The target is a pyridoxamine 5'-phosphate oxidase N-terminal domain-containing protein from Actinomycetes.

Target sequence: MKTFDEGAARAFLAEPHVGVLAVAADGGPPAATPLWYVAEDDGTVWLVTSPTTRKARLLPGSGAATLVVHTVSPRTRFVSVDLELTDRSPATAQESRAIASRYLSGDALEGYLQFAQDHLGEEERFTFTPTRYRFADLTM

Starting nanobody, numbered sequentially along the chain: QVQLQESGGGLVQPGGSLRLSCAASGTTLEDNVLGWYRQAPGKERELVASIIAGGMTNYAESVEGRFTISRDNVKNTLYLQMNSLKPEDTAMYYCRDYATKSWGQGTQVTVSS

Predicted starting complex, target first:
Amino acid sequence: MKTFDEGAARAFLAEPHVGVLAVAADGGPPAATPLWYVAEDDGTVWLVTSPTTRKARLLPGSGAATLVVHTVSPRTRFVSVDLELTDRSPATAQESRAIASRYLSGDALEGYLQFAQDHLGEEERFTFTPTRYRFADLTM
Amino acid sequence: QVQLQESGGGLVQPGGSLRLSCAASGTTLEDNVLGWYRQAPGKERELVASIIAGGMTNYAESVEGRFTISRDNVKNTLYLQMNSLKPEDTAMYYCRDYATKSWGQGTQVTVSS
Repeated sequence: MKTFDEGAARAFLAEPHVGVLAVAADGGPPAATPLWYVAEDDGTVWLVTSPTTRKARLLPGSGAATLVVHTVSPRTRFVSVDLELTDRSPATAQESRAIASRYLSGDALEGYLQFAQDHLGEEERFTFTPTRYRFADLTM
Repeated sequence: QVQLQESGGGLVQPGGSLRLSCAASGTTLEDNVLGWYRQAPGKERELVASIIAGGMTNYAESVEGRFTISRDNVKNTLYLQMNSLKPEDTAMYYCRDYATKSWGQGTQVTVSS
């Protein structure tokens, strides 16, 4: 087991793994959903989602979330990062393409962008600042 | 040649369950946006459930909590589990692959006493 290293945690987040965002709910289980995210070089994390989703409705009141990202192959690694919500704005077409392009290419990417245009309505960008990282690489 | 073939429809009583399948050939479904649509007589085709890469799903309000979309990448097959069926769920059901712009032929679901 390697010791915690913020640099390693940030490098892992820069890889295009699907994350789980957990947002606390008042009086019940949290919203916890898989999603795409972007981790920028300056540490900023952002994501795009519909304002009608449960996570989007909870985020303004909570002001905080935890993003968990993990792999099991070829190695078992995970990051848990606590996030403070710092901005909420309408998503641009460029931002929607940028986040999807981390995960998809070719016909799959263009199909997704068409689907989003057809069905997802106006989406919003939520932007976060990390406040604490927890990282483990358990296969070494 | 991309082909999508739906199956699993049929006649069922209100409150019953059905599982629809959409088998794909000529394409791999794994990273594609996939959807189940339905069209009732005299209505436009509507999206009822979707799944994207990474397993993220979305549902129409009218079916949320009752229907579950899933994908088996080994079998290259999309599924729709439909529980607590209501007469208003009666429709022809279609699968769609957005990457290839393909539709299946449809499978009829009829919910009636």

All structures here are computed rather than measured, so read every effect on binding as a prediction.

The first trial makes S50I and I52V in the binder's CDR2. Ser50 rests against target Phe115, and Ile52 against target Trp36 and Tyr112. Predicted binding is weaker. Ile50 keeps the Phe115 contact, but the shorter Val52 no longer reaches Trp36, which may explain the decline. The starting design stays.

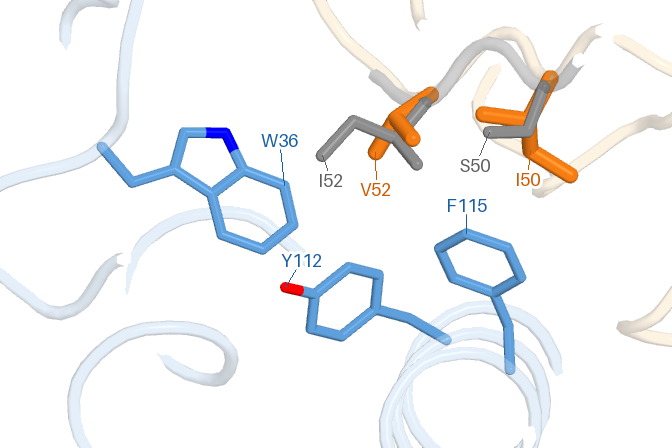
I52V and S50I beside target Trp36, Tyr112 and Phe115, with old side chains gray, new ones orange and target residues blue. In every panel, a dashed line is a polar contact in that particular model; some don't hold up in repeat predictions, and the text doesn't count them.

Trial 2 pairs M56Y with Y98L. Met56, in CDR2, lies on target Pro34, Leu35 and Trp36. Tyr98, in CDR3, meets target Gly111, Gln114 and Phe115 and hydrogen-bonds to Asp118 and His119. This variant is far less likely to bind, by the model, which cannot place it reliably. Leucine cannot make those hydrogen bonds, and tyrosine is stiffer than methionine, so either could be responsible.

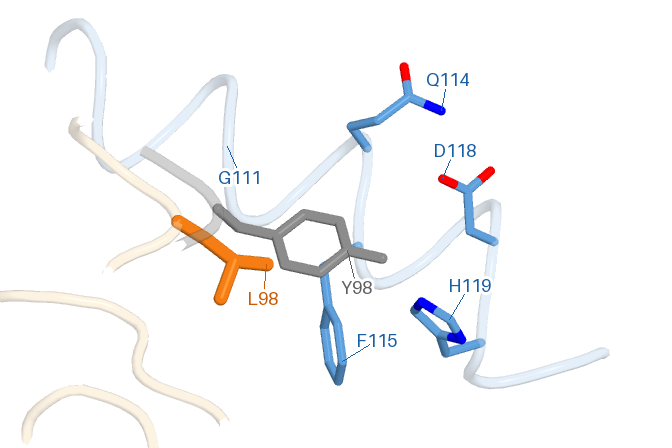
Y98L with target Gly111, Gln114, Phe115, Asp118 and His119.

Trial 3 tries A53P in CDR2, where alanine only grazes target Trp36 and Leu104. Predicted binding is essentially unchanged. Proline settles against Leu104, apparently to little benefit, and is not kept.

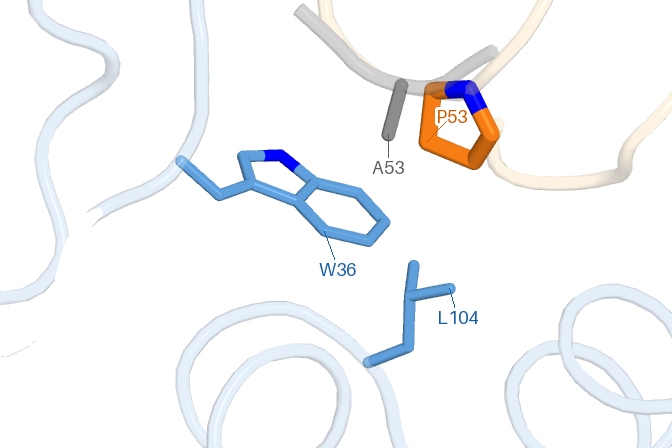
A53P near target Trp36 and Leu104.

Trial 4 combines D31L, N32W, I52W and A53R. In CDR1, Asp31 brushes target Leu104 and Ala108, and Asn32 brushes Ala108. Ile52 sits against target Trp36 and Tyr112, with Ala53 just reaching Trp36 and Leu104. The result is a much poorer predicted binder with no dependable placement. Two tryptophans and an arginine may overcrowd this largely nonpolar patch.

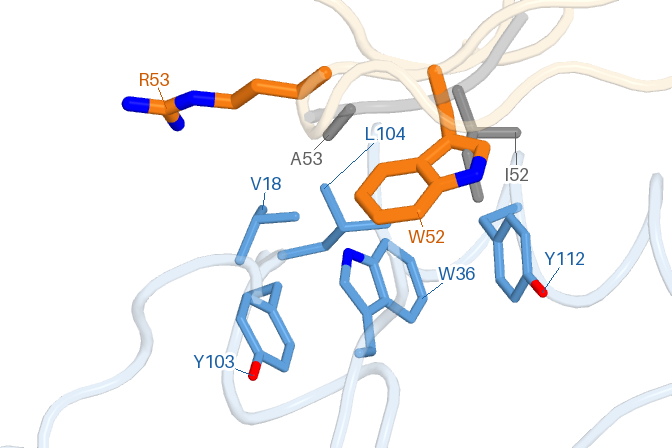
I52W and A53R among target Val18, Trp36, Tyr103, Leu104 and Tyr112.

Trial 5 makes Y98W alone, replacing the tyrosine that lies along target Gly111, Gln114 and Phe115 and hydrogen-bonds to Asp118 and His119. Predicted binding is stronger. Tryptophan loses the hydrogen bonds but lies against all of these residues. Its broader ring probably covers the helix well enough to outweigh that loss, and this becomes the best design so far.

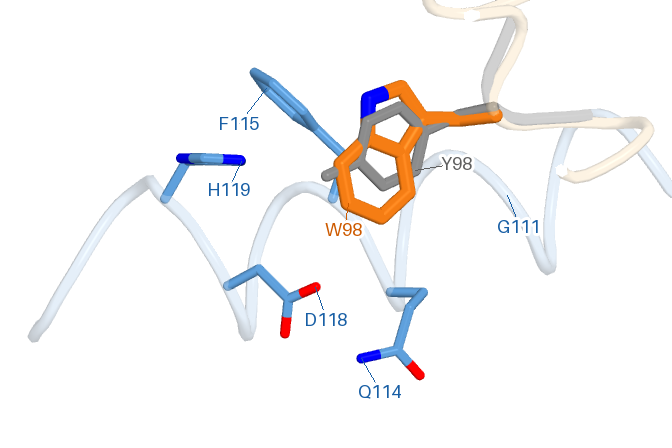
Y98W against target Gly111, Gln114, Phe115, Asp118 and His119.

Trial 6 brings in S50D and W98F, changing the serine on target Phe115 and the tryptophan spanning the helix from Gly111 to His119. By the model, the variant is much less likely to bind, and its position is uncertain. Burying a charge beside Phe115 could be costly, as could shrinking the ring at 98. Trp98 stays.

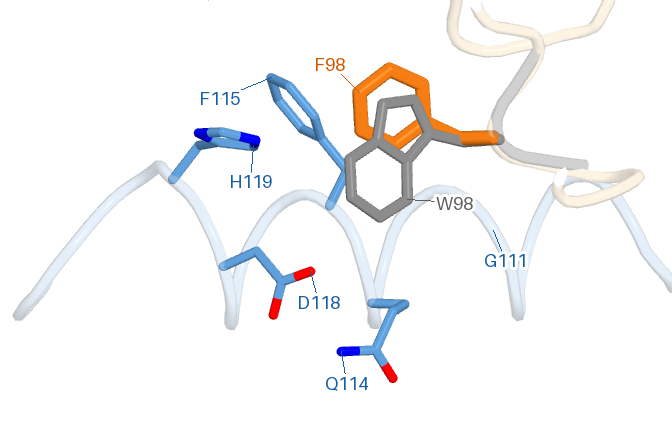
W98F, overlaid on the earlier design's pose, with target Gly111, Gln114, Phe115, Asp118 and His119.

Trial 7 tests V33I in CDR1, where valine nestles against target Tyr112 and Phe115. Predicted binding is far weaker, and no trustworthy complex emerges. Isoleucine adds only one carbon, which suggests there is little spare room beside these rings.

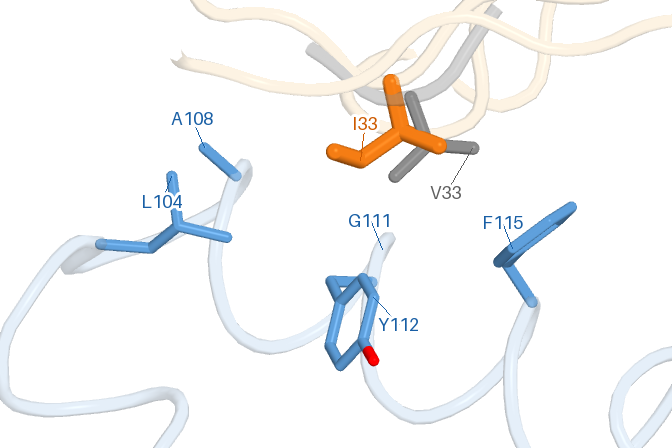
V33I near target Ala108, Gly111, Tyr112 and Phe115.

Trial 8 makes V33T, I52Y, M56I and A99S. Val33 and Ile52 share target Tyr112 and touch Phe115 and Trp36, respectively. Met56 covers target Pro34 to Trp36, and Ala99, in CDR3, meets target Asp107. This is a far poorer predicted binder, without a reliable orientation. A bulky ring at 52 or branching at 56 might spoil the fit, but the mutations cannot be judged separately.

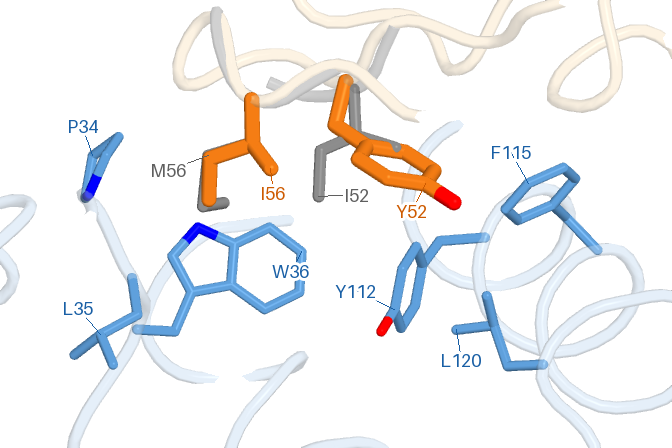
I52Y and M56I, overlaid on the earlier design's pose, near target Pro34, Leu35, Trp36 and Tyr112.

Trial 9 applies D31T, S50R, I52M and A99V. Asp31 skims target Leu104 and Ala108, Ser50 touches Phe115, Ile52 meets Trp36 and Tyr112, and Ala99 abuts Asp107. Predicted binding is much weaker, with the arrangement left unresolved. A long, charged arginine beside Phe115 is one plausible cause, and extra bulk at 99 is another.

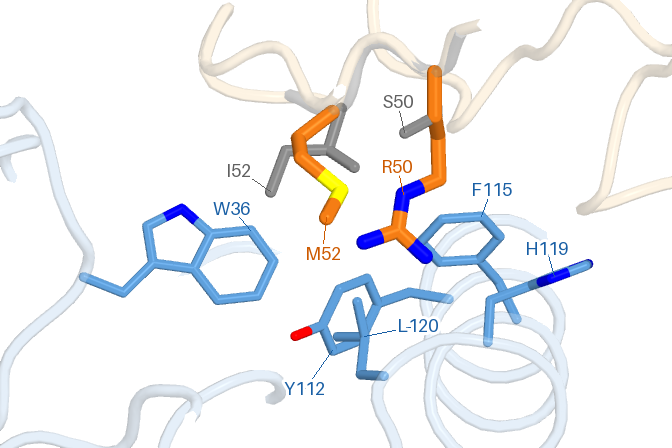
I52M and S50R, overlaid on the earlier design's pose, with target Trp36, Tyr112, Phe115 and His119.

Trial 10 couples V33A with S50L. Both original residues contact target Phe115, and Val33 also touches Tyr112. The model finds this variant far less likely to bind and gives it no convincing position. Alanine may leave a gap on one side of Phe115 while leucine crowds another.

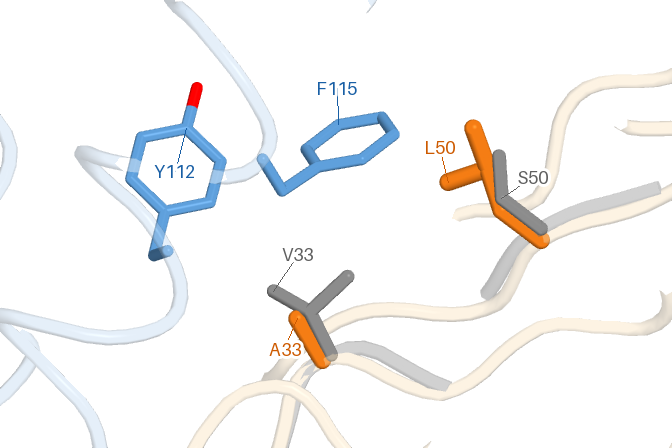
V33A and S50L beside target Tyr112 and Phe115.

Trial 11 introduces A99D at the alanine touching target Asp107. The variant is a much poorer predicted binder and cannot be placed with confidence. Two neighboring negative charges would be expected to repel, and the larger side chain may also fit badly.

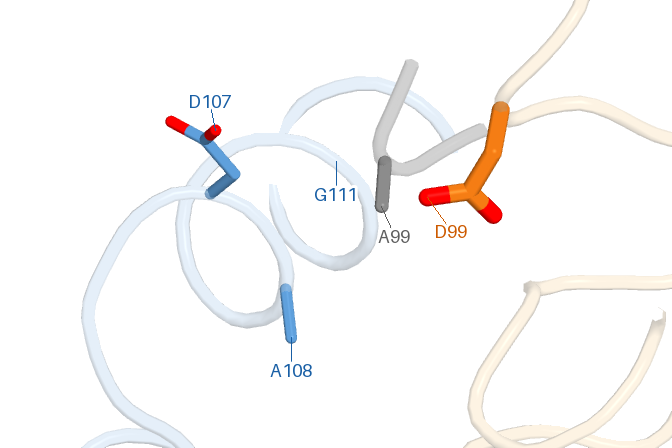
A99D with target Asp107, Ala108 and Gly111.

Trial 12 makes V33T and L34T in CDR1, with A53M and G54I in CDR2. Val33 lies against target Tyr112 and Phe115, while Leu34 has no lasting contact. Ala53 grazes target Trp36 and Leu104, and Gly54 grazes Val18. By the model, the variant is more likely to bind, and it becomes the best design so far.

Met53 now presses on target Trp36, Thr33 retains only Phe115, and neither Thr34 nor Ile54 touches the target consistently. Elsewhere, binder Leu47, Met56 and Trp98 lose target Phe115, Leu35 and Gln114, respectively. Methionine's nonpolar reach may help, though no mutation is isolated. Threonine, close to valine in size, is evidently tolerated here despite its presence in trial 8.

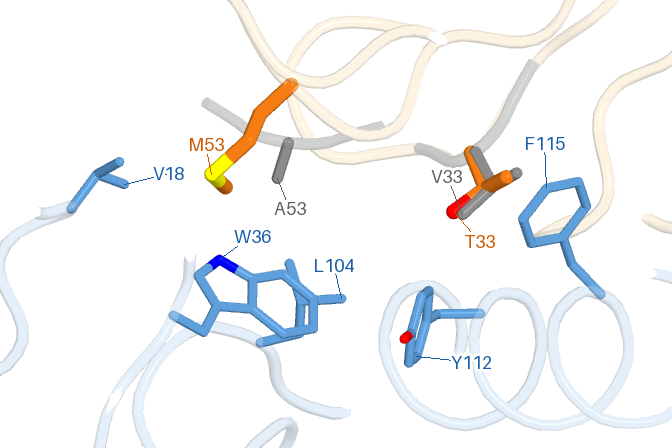
V33T and A53M with target Val18, Trp36, Leu104, Tyr112 and Phe115.

Trial 13 tries I52P, at an isoleucine that now touches target Trp36, Tyr112 and Phe115. Predicted binding is far weaker, and the model settles on no credible complex. Proline probably cannot span these aromatic rings and may distort CDR2.

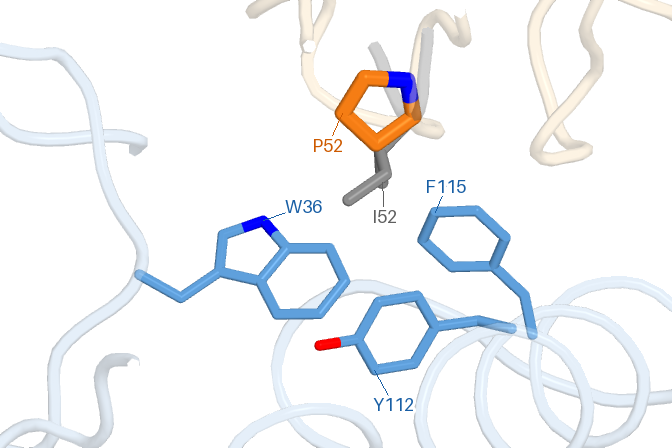
I52P, overlaid on the earlier design's pose, among target Trp36, Tyr112 and Phe115.

Trial 14 joins G55P with A99Y. Gly55, in CDR2, lightly touches target Pro34, and Ala99 sits against target Asp107. The pair gives a far poorer predicted binder whose placement is doubtful. Tyrosine may be too large at 99, although this trial cannot separate that from a stiffened CDR2.

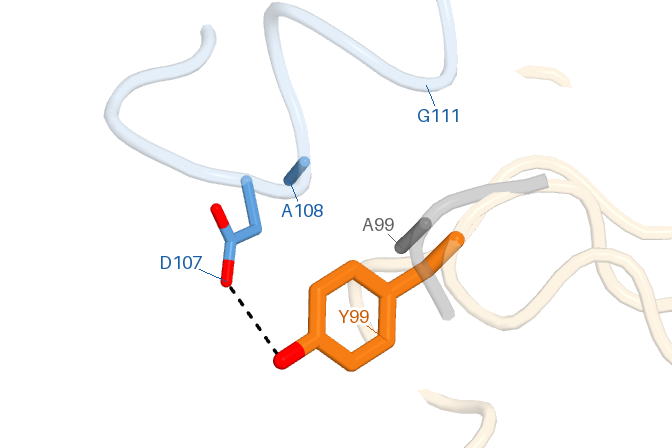
A99Y near target Asp107, Ala108 and Gly111.

Trial 15 makes M56P, where methionine currently rests on target Trp36. The variant is less likely to bind, by the model. Pro56 holds no consistent contact, while binder Met53, Ile54 and Trp98 pick up target Leu104, Val18 and His119, respectively. These gains apparently do not replace methionine's reach to Trp36, so Met56 stays.

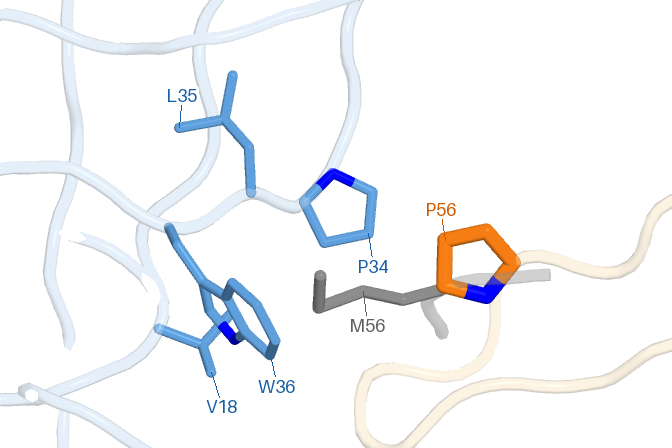
M56P with target Val18, Pro34, Leu35 and Trp36.

Trial 16 combines E30R and G55P. Glu30, in CDR1, has no persistent target contact, and Gly55 skims target Pro34. Predicted binding is stronger, making this the best design so far. Pro55 sits against Pro34, binder Met53 gains target Val18 and Tyr103, and binder Leu47 regains target Phe115. Proline may steady the loop, and its acceptance here points to A99Y as the problem in trial 14. Arg30 stays clear of the target, but its change of charge could still contribute.

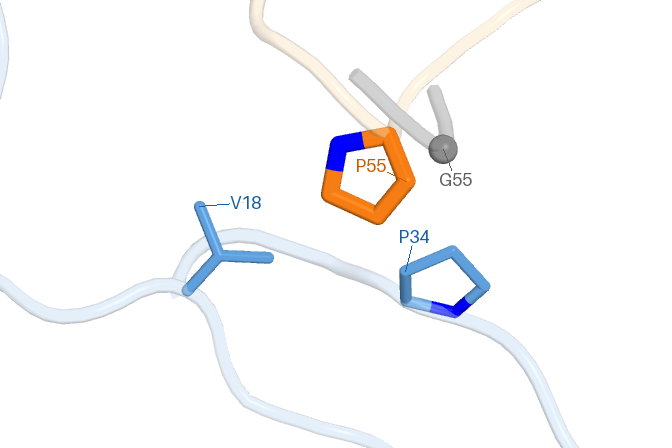
G55P beside target Val18 and Pro34.

Trial 17 makes S50Y, I52V, P55G and N58Y in CDR2. Ser50 touches target Phe115, Ile52 spans Trp36, Tyr112 and Phe115, Pro55 rests on Pro34, and Asn58 brushes Phe115. This is a poorer predicted binder. Tyr50 keeps Phe115, but Val52 loses it, Gly55 and Tyr58 only graze Pro34, and binder Met53 loses target Leu104. Looser packing across the loop is a likely reason, and the mutations are dropped.

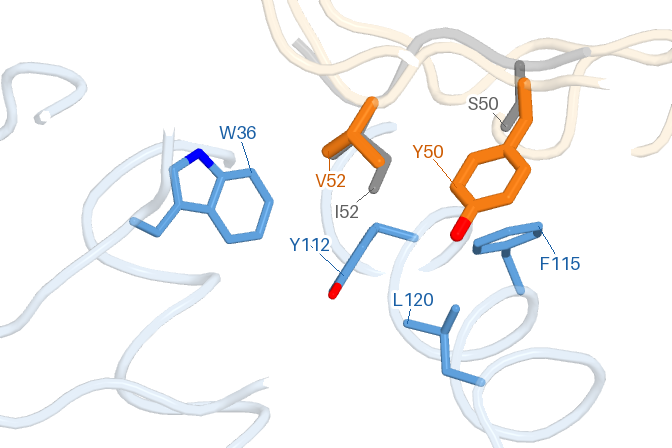
I52V and S50Y with target Trp36, Tyr112, Phe115 and Leu120.

The best design overall comes from trial 16 and carries E30R, V33T, L34T, A53M, G54I, G55P and Y98W. It is a far better predicted binder than the start, with a confidently modeled interface.

Final sequence: QVQLQESGGGLVQPGGSLRLSCAASGTTLRDNTTGWYRQAPGKERELVASIIMIPMTNYAESVEGRFTISRDNVKNTLYLQMNSLKPEDTAMYYCRDWATKSWGQGTQVTVSS

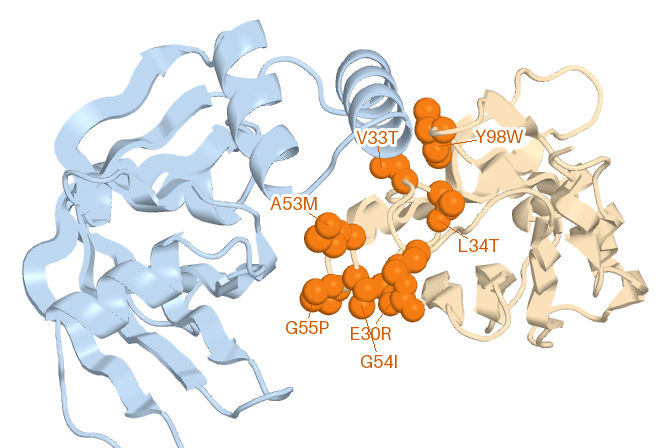
The final complex, with the target pale blue, the binder pale orange and side chains that differ from the start as orange spheres.

The predictions favor a binder that closely surrounds target Phe115. That means a small residue at binder position 33, valine or threonine, along with Ser50 and a broad tryptophan at 98. Framework Leu47 adds packing, and framework Tyr37 hydrogen-bonds to target His119, though neither was varied. In CDR2, the model favors nonpolar side chains: Ile52 bridging target Trp36, Tyr112 and Phe115, flexible methionines at 53 and 56 covering the patch around target Val18 and Trp36, and Pro55 against target Pro34. Binder position 99 appears best left as alanine.

The clearest things to avoid, each tested alone, are isoleucine at binder position 33, proline at 52 or 56, and aspartate at 99 facing target Asp107. Larger or charged residues at 50, other replacements at 52 and bulk at 99 also accompany weaker predicted binding, but only in combination with other mutations, so those cautions are less certain.